Editing an antibody Fv against Paracoccus YjbR

Target, the YjbR protein from Paracoccus (possibly one domain of it): MSDVSPAAGALDGARAAWDCLQSVALPAGWRRDLTENGFIQHDLRFYHGDDWMFSAVMNQGWVLWYSRRPAIRAGLVDPAAMLDAFPDARWKDKGEVKLRLSDESQAQAVWDWTMGR

Starting Fv, with heavy (H:) and light (L:) chains each numbered sequentially: VH: EVQLVESGGGLVQPGGSLRLSCAASGFDFALFYMNWVRQAPGKGLEWVGEIRTILGEGTTHYAESVKGRFTISRDDSKNSLYLQMNSLKTEDTAVYYCARNDPDSFFDYYGGYGSDPWGQGTTVTVSS VL: DIVMTQTPLSLSVTPGQPASISCKSSQSSPYDDRDLLVNWVLQKPGQSPQRLIYETDERASGVPDRFSGSGSGTDFTLKISRVEAEDVGVYYCMQQEGPRTFGQGTKLEIK

In silico complex, binder last:
Amino acid sequence: MSDVSPAAGALDGARAAWDCLQSVALPAGWRRDLTENGFIQHDLRFYHGDDWMFSAVMNQGWVLWYSRRPAIRAGLVDPAAMLDAFPDARWKDKGEVKLRLSDESQAQAVWDWTMGR
Amino acid sequence: EVQLVESGGGLVQPGGSLRLSCAASGFDFALFYMNWVRQAPGKGLEWVGEIRTILGEGTTHYAESVKGRFTISRDDSKNSLYLQMNSLKTEDTAVYYCARNDPDSFFDYYGGYGSDPWGQGTTVTVSS
Amino acid sequence: DIVMTQTPLSLSVTPGQPASISCKSSQSSPYDDRDLLVNWVLQKPGQSPQRLIYETDERASGVPDRFSGSGSGTDFTLKISRVEAEDVGVYYCMQQEGPRTFGQGTKLEIK
Repeated sequence: MSDVSPAAGALDGARAAWDCLQSVALPAGWRRDLTENGFIQHDLRFYHGDDWMFSAVMNQGWVLWYSRRPAIRAGLVDPAAMLDAFPDARWKDKGEVKLRLSDESQAQAVWDWTMGR
Repeated sequence: EVQLVESGGGLVQPGGSLRLSCAASGFDFALFYMNWVRQAPGKGLEWVGEIRTILGEGTTHYAESVKGRFTISRDDSKNSLYLQMNSLKTEDTAVYYCARNDPDSFFDYYGGYGSDPWGQGTTVTVSS
Repeated sequence: DIVMTQTPLSLSVTPGQPASISCKSSQSSPYDDRDLLVNWVLQKPGQSPQRLIYETDERASGVPDRFSGSGSGTDFTLKISRVEAEDVGVYYCMQQEGPRTFGQGTKLEIK
């Protein structure tokens, strides 16, 4: 059994969530690009064609997953359905839907929910 | 109980150096970005800089007024935050606070849940 | 850097009366095509600052419901529906998109 401290466990979980999203298989026509932008530092962006659909942003103890407006307009993410599937998701001001990912399982779950068929 | 206690303030000449410390307790220090904020006598609050966690590669950012002169560091094994101040100027005279960044630092759109513990402050006086 | 401008800088209020403090930013959020998120901080006499409002309109734990925040774009407001003696101090708005910046502060006093 692991003797990982609570802090070390949380950091490992966030790193595993990040690594998961860096390695998920992309459908045809999609690309993934790591962008750095000042204070954001690490923003893993997911594009379909020229449309910037999602971001994964490294944060203090989690990965912050953004379902951006192009994904919503395209019907890839229904915000109400996402709030039901992920109770910790937030849709403030009817903009992007945000979700904190604290481990690999959560990262895989939101990816599969969003992209899997 | 969450606590932040600053120390190391004092009187120093212009051009001198000083090192401030902030001892943290009551929370998992390694999981939080940390900030220094200062308040000159009779003036408002001014952000000095931040330091990120190991997930943020320990990156630091500084206000323009202190860039190149101040260095923020942390030691997670000691739950301690530091501010190294070099080439001090009279306008650096202030009470210096350490403050825990809430878990939603930067661009947080999730319910900014955070305690905002600020330390009690330590006074730095720069005068000839 | 985003400049935060508070008005008024000083406010003297009769107990039980409302108070309103304005905070204007020099620009909107540079990142997600959405409004800047603004925090409000209170520094009571002789004390360290404490968080009052986060994400523009969310009260921090333990803050009475007579405090409310609102705003969008570049215009933000803190309201106190009924001012009490314990509310005296200096109120700061603050943004944290990139380098954190505070407003100049609004000193609240009781008449």

All structures and binding effects described here are predicted, not measured.

1. Problem: H:Tyr110, in CDR-H3, has no steady contact with the target. What does removing its hydroxyl with H:Y110F do? Solution: Computed binding is about unchanged, and the starting design remains the parent sequence, on which edits are made. H:Phe110 rests against target Phe39 and Ile40 while H:Arg52 loses its packing with Phe39, so the changes may cancel.

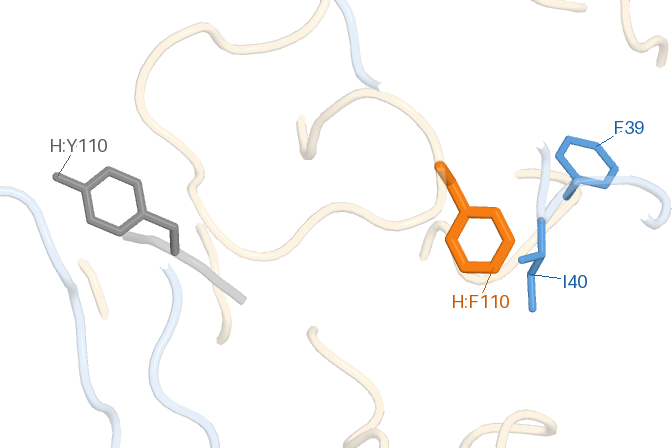
H:Y110F by target Phe39 and Ile40, with the old binder laid onto the new pose (old side chain gray, new orange, target blue). The close-ups each come from a single predicted structure, whose polar contacts are dashed; the text counts only contacts that most of the models share.

2. Problem: H:Glu50 in CDR-H2 grazes target Phe39, and H:Phe106 in CDR-H3 has no steady partner. How do H:E50I and H:F106I fare together? Solution: They bring a large predicted loss and are dropped. No reliable pose emerges, so contacts cannot explain the loss or assign it to either isoleucine.

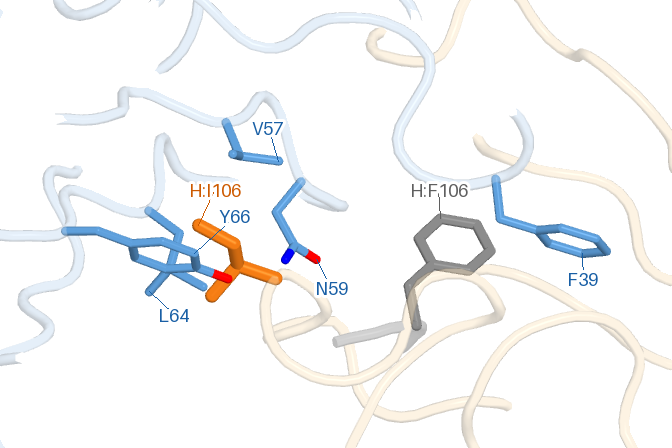
H:F106I laid onto the parent's pose, near target Val57, Leu64 and Tyr66.

3. Problem: H:Glu57 in CDR-H2 hydrogen-bonds to target Gln41 and lies against His42, while H:Tyr110 holds no lasting contact. What follows from H:E57D with H:Y110D? Solution: The modelled interaction gets weaker, and neither edit is kept. H:Asp57 bonds to target His42 instead of Gln41, and H:Asp110 finds no partner. H:Gly56 also releases target Gln41, and H:Tyr109 leaves target Tyr66. The shorter acid at H:57 may reach poorly, but either edit could be responsible.

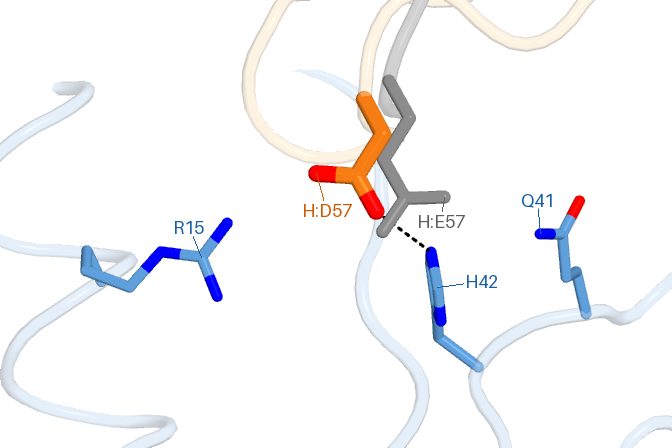
H:E57D with target Arg15, Gln41 and His42.

4. Problem: H:Tyr33 in CDR-H1 meets target Gln60 through packing and a backbone hydrogen bond, and H:Tyr109 in CDR-H3 leans on target Tyr66. What about H:Y33R plus H:Y109P? Solution: The pair is predicted to destabilize the complex greatly and is discarded. The binder cannot be placed with confidence. Losing two contacting rings, or constraining the loop with proline, could be the cause.

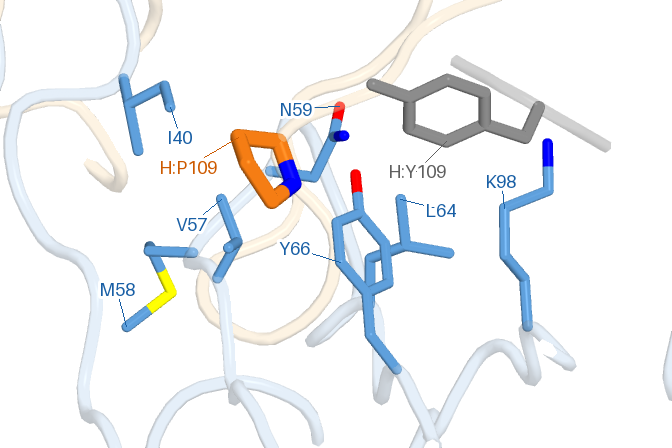
H:Y109P laid onto the parent's pose, near target Ile40, Val57 and Tyr66.

5. Problem: H:Leu31 in CDR-H1 sits against the target's helical Ala7, Ala10 and Leu11, and H:Glu57 engages target Gln41 and His42. What do H:L31F and H:E57H do? Solution: Computed binding goes down sharply, so the parent sequence stands. Without a dependable pose, crowding at the helix and a lost bond to target Gln41 are only possibilities.

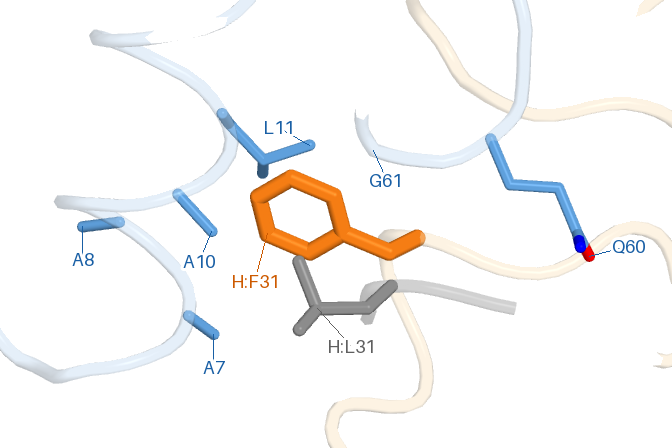
H:L31F laid onto the parent's pose, near target Ala7, Ala10 and Leu11.

6. Problem: H:Asp102 in CDR-H3 only brushes target Gln60. What happens when H:D102T removes its charge? Solution: The edit is predicted to be harmful and is left behind. H:Thr102 just reaches target Asp3. H:Leu31 and H:Phe32 pick up target Pro6, while contacts with target Ala7, Ala10 and Phe39 are lost, suggesting that the aspartate helps position neighbouring loops.

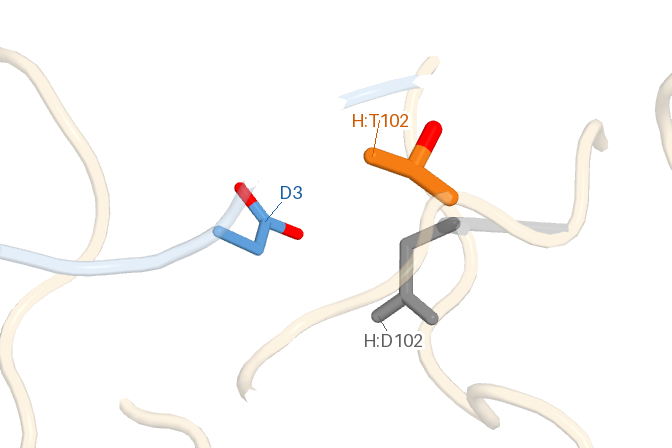
H:D102T with target Asp3.

7. Problem: H:Leu31 touches target Ala7, Ala10 and Leu11. How does H:L31W fare alone? Solution: This round gives a large predicted loss, and leucine stays. There is no trustworthy pose to inspect, but together with round 5 the result suggests that aromatic rings are too bulky beside this helix.

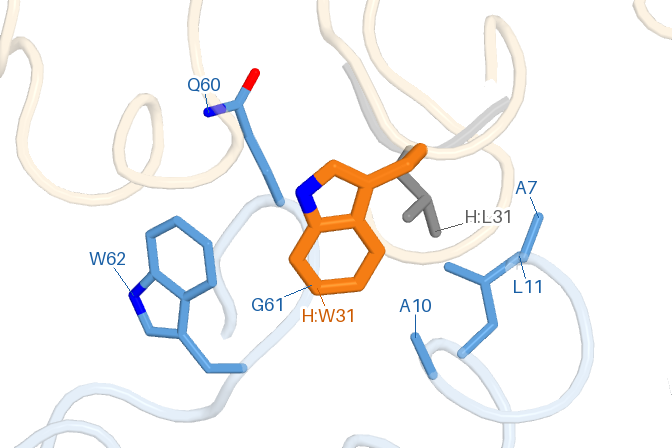
H:L31W laid onto the parent's pose, near target Ala7, Leu11 and Trp62.

8. Problem: H:Phe107 in CDR-H3 hydrogen-bonds through its backbone to target Tyr66. What comes of removing the side chain with H:F107G? Solution: Computed binding goes up, and this variant becomes the parent sequence. The H:Gly107 backbone bonds to target Lys98. H:Asn101 and H:His61 gain hydrogen bonds to target Gln60 and Gly38 respectively, and H:Leu55 reaches target Ala14. Glycine's flexibility probably lets the loop settle more comfortably.

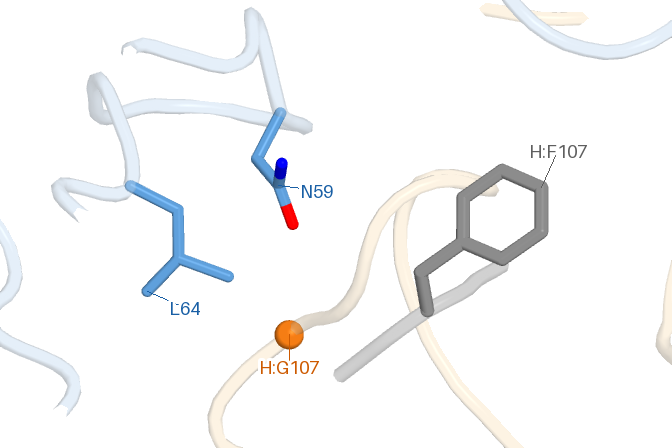
H:F107G by target Asn59 and Leu64, with the old binder laid onto the new pose.

9. Problem: L:Gly98 in CDR-L3 skims target Phe39. What is the effect of L:G98E? Solution: The modelled interaction gets much weaker, so glycine is retained. L:Glu98 presses against target Phe39, but H:Trp47 loses that same ring, and H:Asn101 loses its bond to target Gln60. A charged group may be a poor substitute for an aromatic neighbour there.

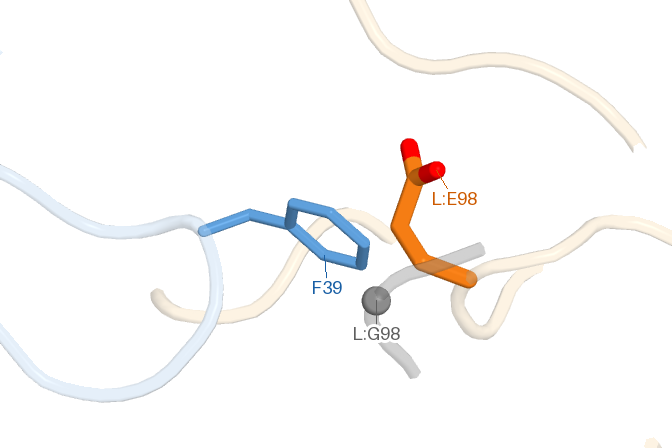
L:G98E with target Phe39.

10. Problem: H:Thr53 in CDR-H2 hydrogen-bonds to the backbone of target Gln60. What does trimming its methyl group with H:T53S do? Solution: A predicted loss follows, leaving the parent sequence unchanged. H:Ser53 keeps the bond, and H:Tyr109 and L:Asp33 even gain contacts with target Glu96, so the contacts do not explain the result.

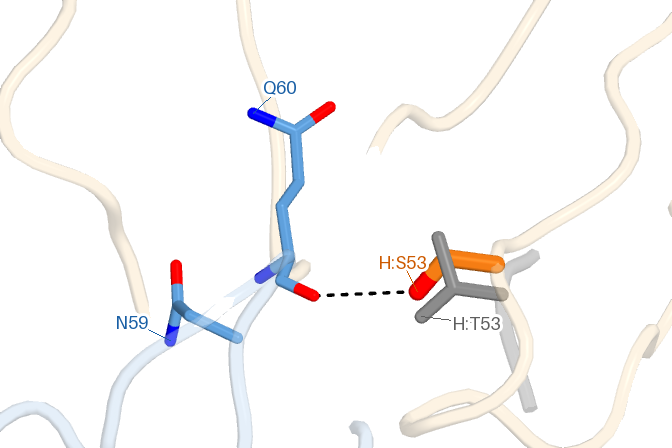
H:T53S with target Asn59 and Gln60.

11. Problem: H:Gly56 in CDR-H2 scarcely meets target Gln41. H:Phe106 now lies against target Leu64, Arg90, Lys98, Leu99 and Arg100, its backbone bonding to Trp62 and Arg100. How do H:G56K and H:F106M fare? Solution: Together they are predicted to be harmless but no real help, and are not adopted. H:Lys56 lies along target Gln41, His42 and Met58, bonding to the Gln41 and Met58 backbones. H:Met106 keeps most of the packing but neither hydrogen bond. Gains at one site may offset losses at the other.

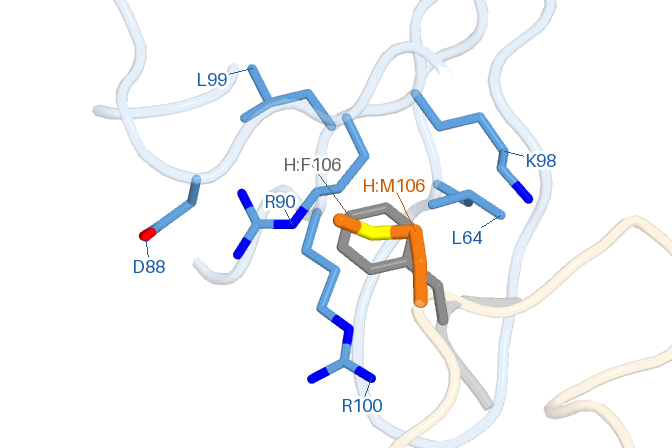
H:F106M with target Leu64, Arg90, Lys98 and Arg100.

12. Problem: H:Phe106 nestles among target Leu64, Arg90, Lys98, Leu99 and Arg100. What does H:F106N do alone? Solution: Computed binding drops steeply, and the edit is rejected. No convincing pose is found. A short polar amide may be poorly suited to the leucines and the hydrocarbon stems of the basic residues.

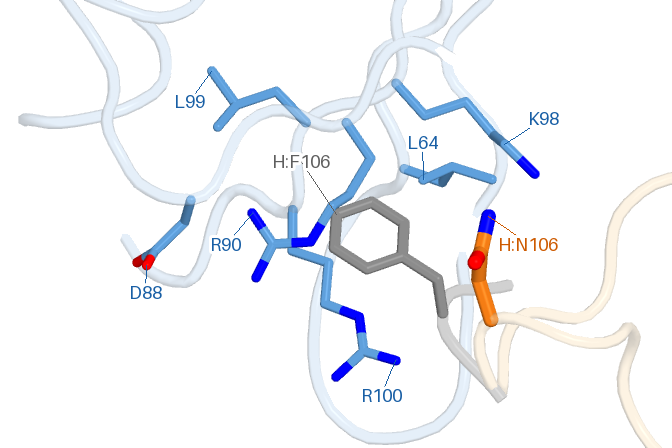
H:F106N with target Leu64, Arg90, Lys98 and Arg100.

13. Problem: H:Phe106 occupies that same patch, and L:Gly98 lightly touches target Phe39. What about H:F106D with L:G98S? Solution: The pair is predicted to destabilize the complex and is set aside. H:Asp106 forms a salt bridge with target Lys98, and L:Ser98 grazes target Gly38 and Gln41. However, the pose shifts and H:Leu31 leaves target Ala7 and Leu11. That lost packing may outweigh the charge pair, though neither edit can be singled out.

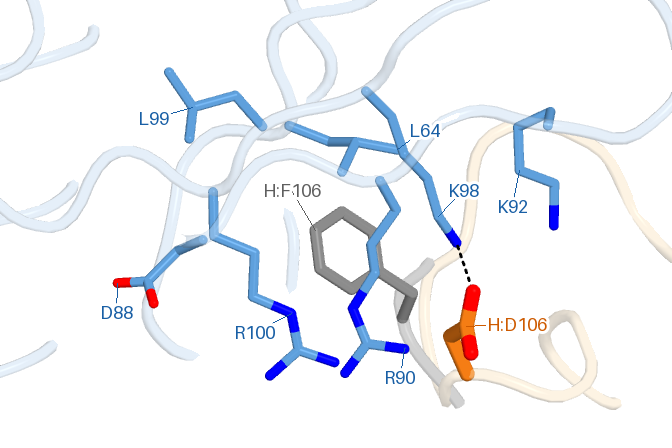
H:F106D with target Arg90, Lys92, Lys98 and Arg100.

14. Problem: H:Gly56 hardly reaches target Gln41, while H:Phe106 covers the patch around target Leu64 and Lys98. What results from H:G56L with H:F106G? Solution: The modelled interaction gets stronger, and both edits enter the parent sequence. H:Leu56 fits against target Gln41, His42 and Met58, its backbone bonding to Gln41. H:Gly106 merely brushes target Arg90. H:Leu31 gains a backbone bond with target Gly61 and H:Phe32 meets target Trp62, although H:Leu55 and H:Trp47 lose some packing. New leucine contacts and a freer loop may both contribute, but neither edit is tested alone.

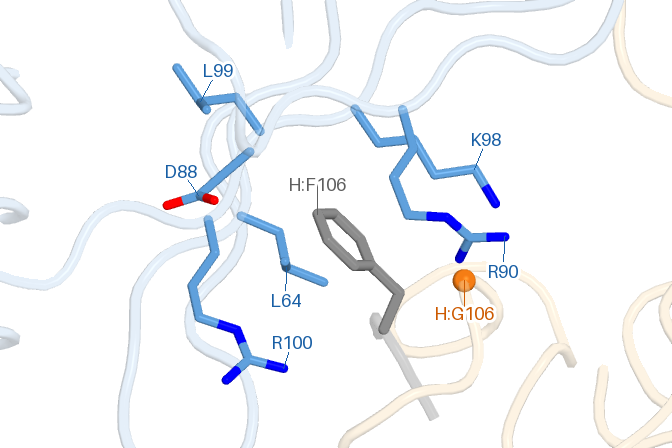
H:F106G with target Leu64, Arg90, Lys98 and Arg100.

15. Problem: H:Tyr109 now rests on target Ile40, Val57 and Tyr66, with a backbone bond to Tyr66. What does H:Y109D do? Solution: Computed binding goes down, so tyrosine stays. H:Asp109 only skims target Asn59, Leu64 and Tyr66, and the new CDR-H1 contacts with target Gly61 and Trp62 disappear. A small acid probably cannot cover this largely nonpolar surface.

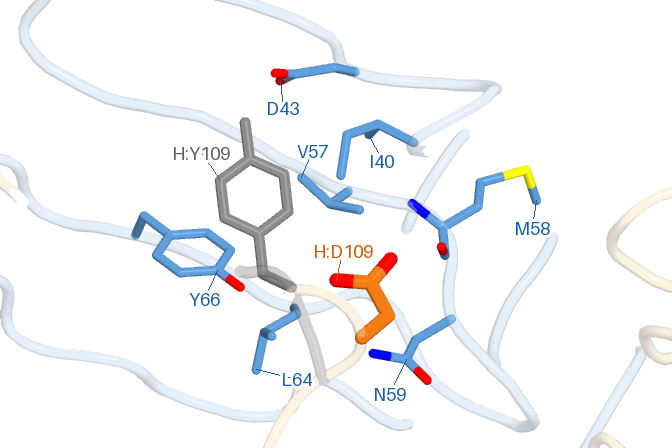
H:Y109D with target Ile40, Val57 and Tyr66.

The best design carries H:G56L, H:F106G and H:F107G, with a confidently modelled interface and a large predicted gain over the start: VH: EVQLVESGGGLVQPGGSLRLSCAASGFDFALFYMNWVRQAPGKGLEWVGEIRTILLEGTTHYAESVKGRFTISRDDSKNSLYLQMNSLKTEDTAVYYCARNDPDSGGDYYGGYGSDPWGQGTTVTVSS VL: DIVMTQTPLSLSVTPGQPASISCKSSQSSPYDDRDLLVNWVLQKPGQSPQRLIYETDERASGVPDRFSGSGSGTDFTLKISRVEAEDVGVYYCMQQEGPRTFGQGTKLEIK

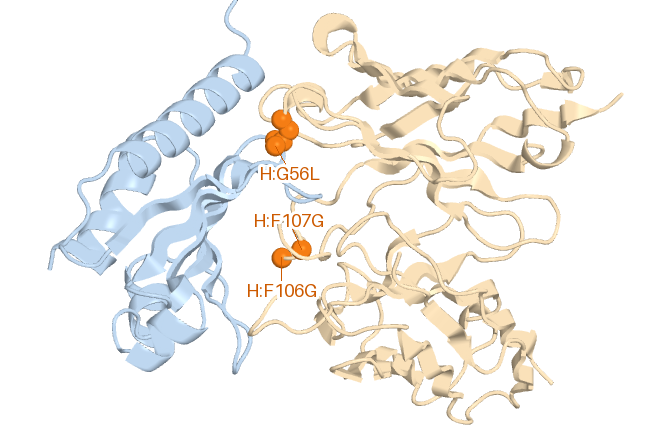
The final complex, with the target pale blue, the binder pale orange and the side chains that differ from the start as orange spheres.

The predictions favor nonpolar cover at several sites: H:Leu31, H:Ile54 and H:Leu55 around target Leu11, and the H:Tyr109 ring over target Ile40, Val57 and Tyr66. They also favor glycine at H:107 and, as a pair, glycine at H:106 with leucine at H:56 beside target His42 and Met58.

Polar contacts complete the modelled interface. H:Arg52, H:Glu57 and H:Thr59 hydrogen-bond to target Gln41, while H:Tyr33 and H:Thr53 hold target Gln60. The acidic L:Glu55, L:Asp57 and L:Glu58, never edited here, pair with the target's basic patch of Arg90, Lys92 and Lys98.

The predictions argue against a bulky aromatic at H:31, an acid at H:109 or L:98, and short polar side chains at H:106, even where a salt bridge forms. They also favor keeping H:Thr53 and H:Asp102, where modest edits cost more computed binding than the direct contacts suggest.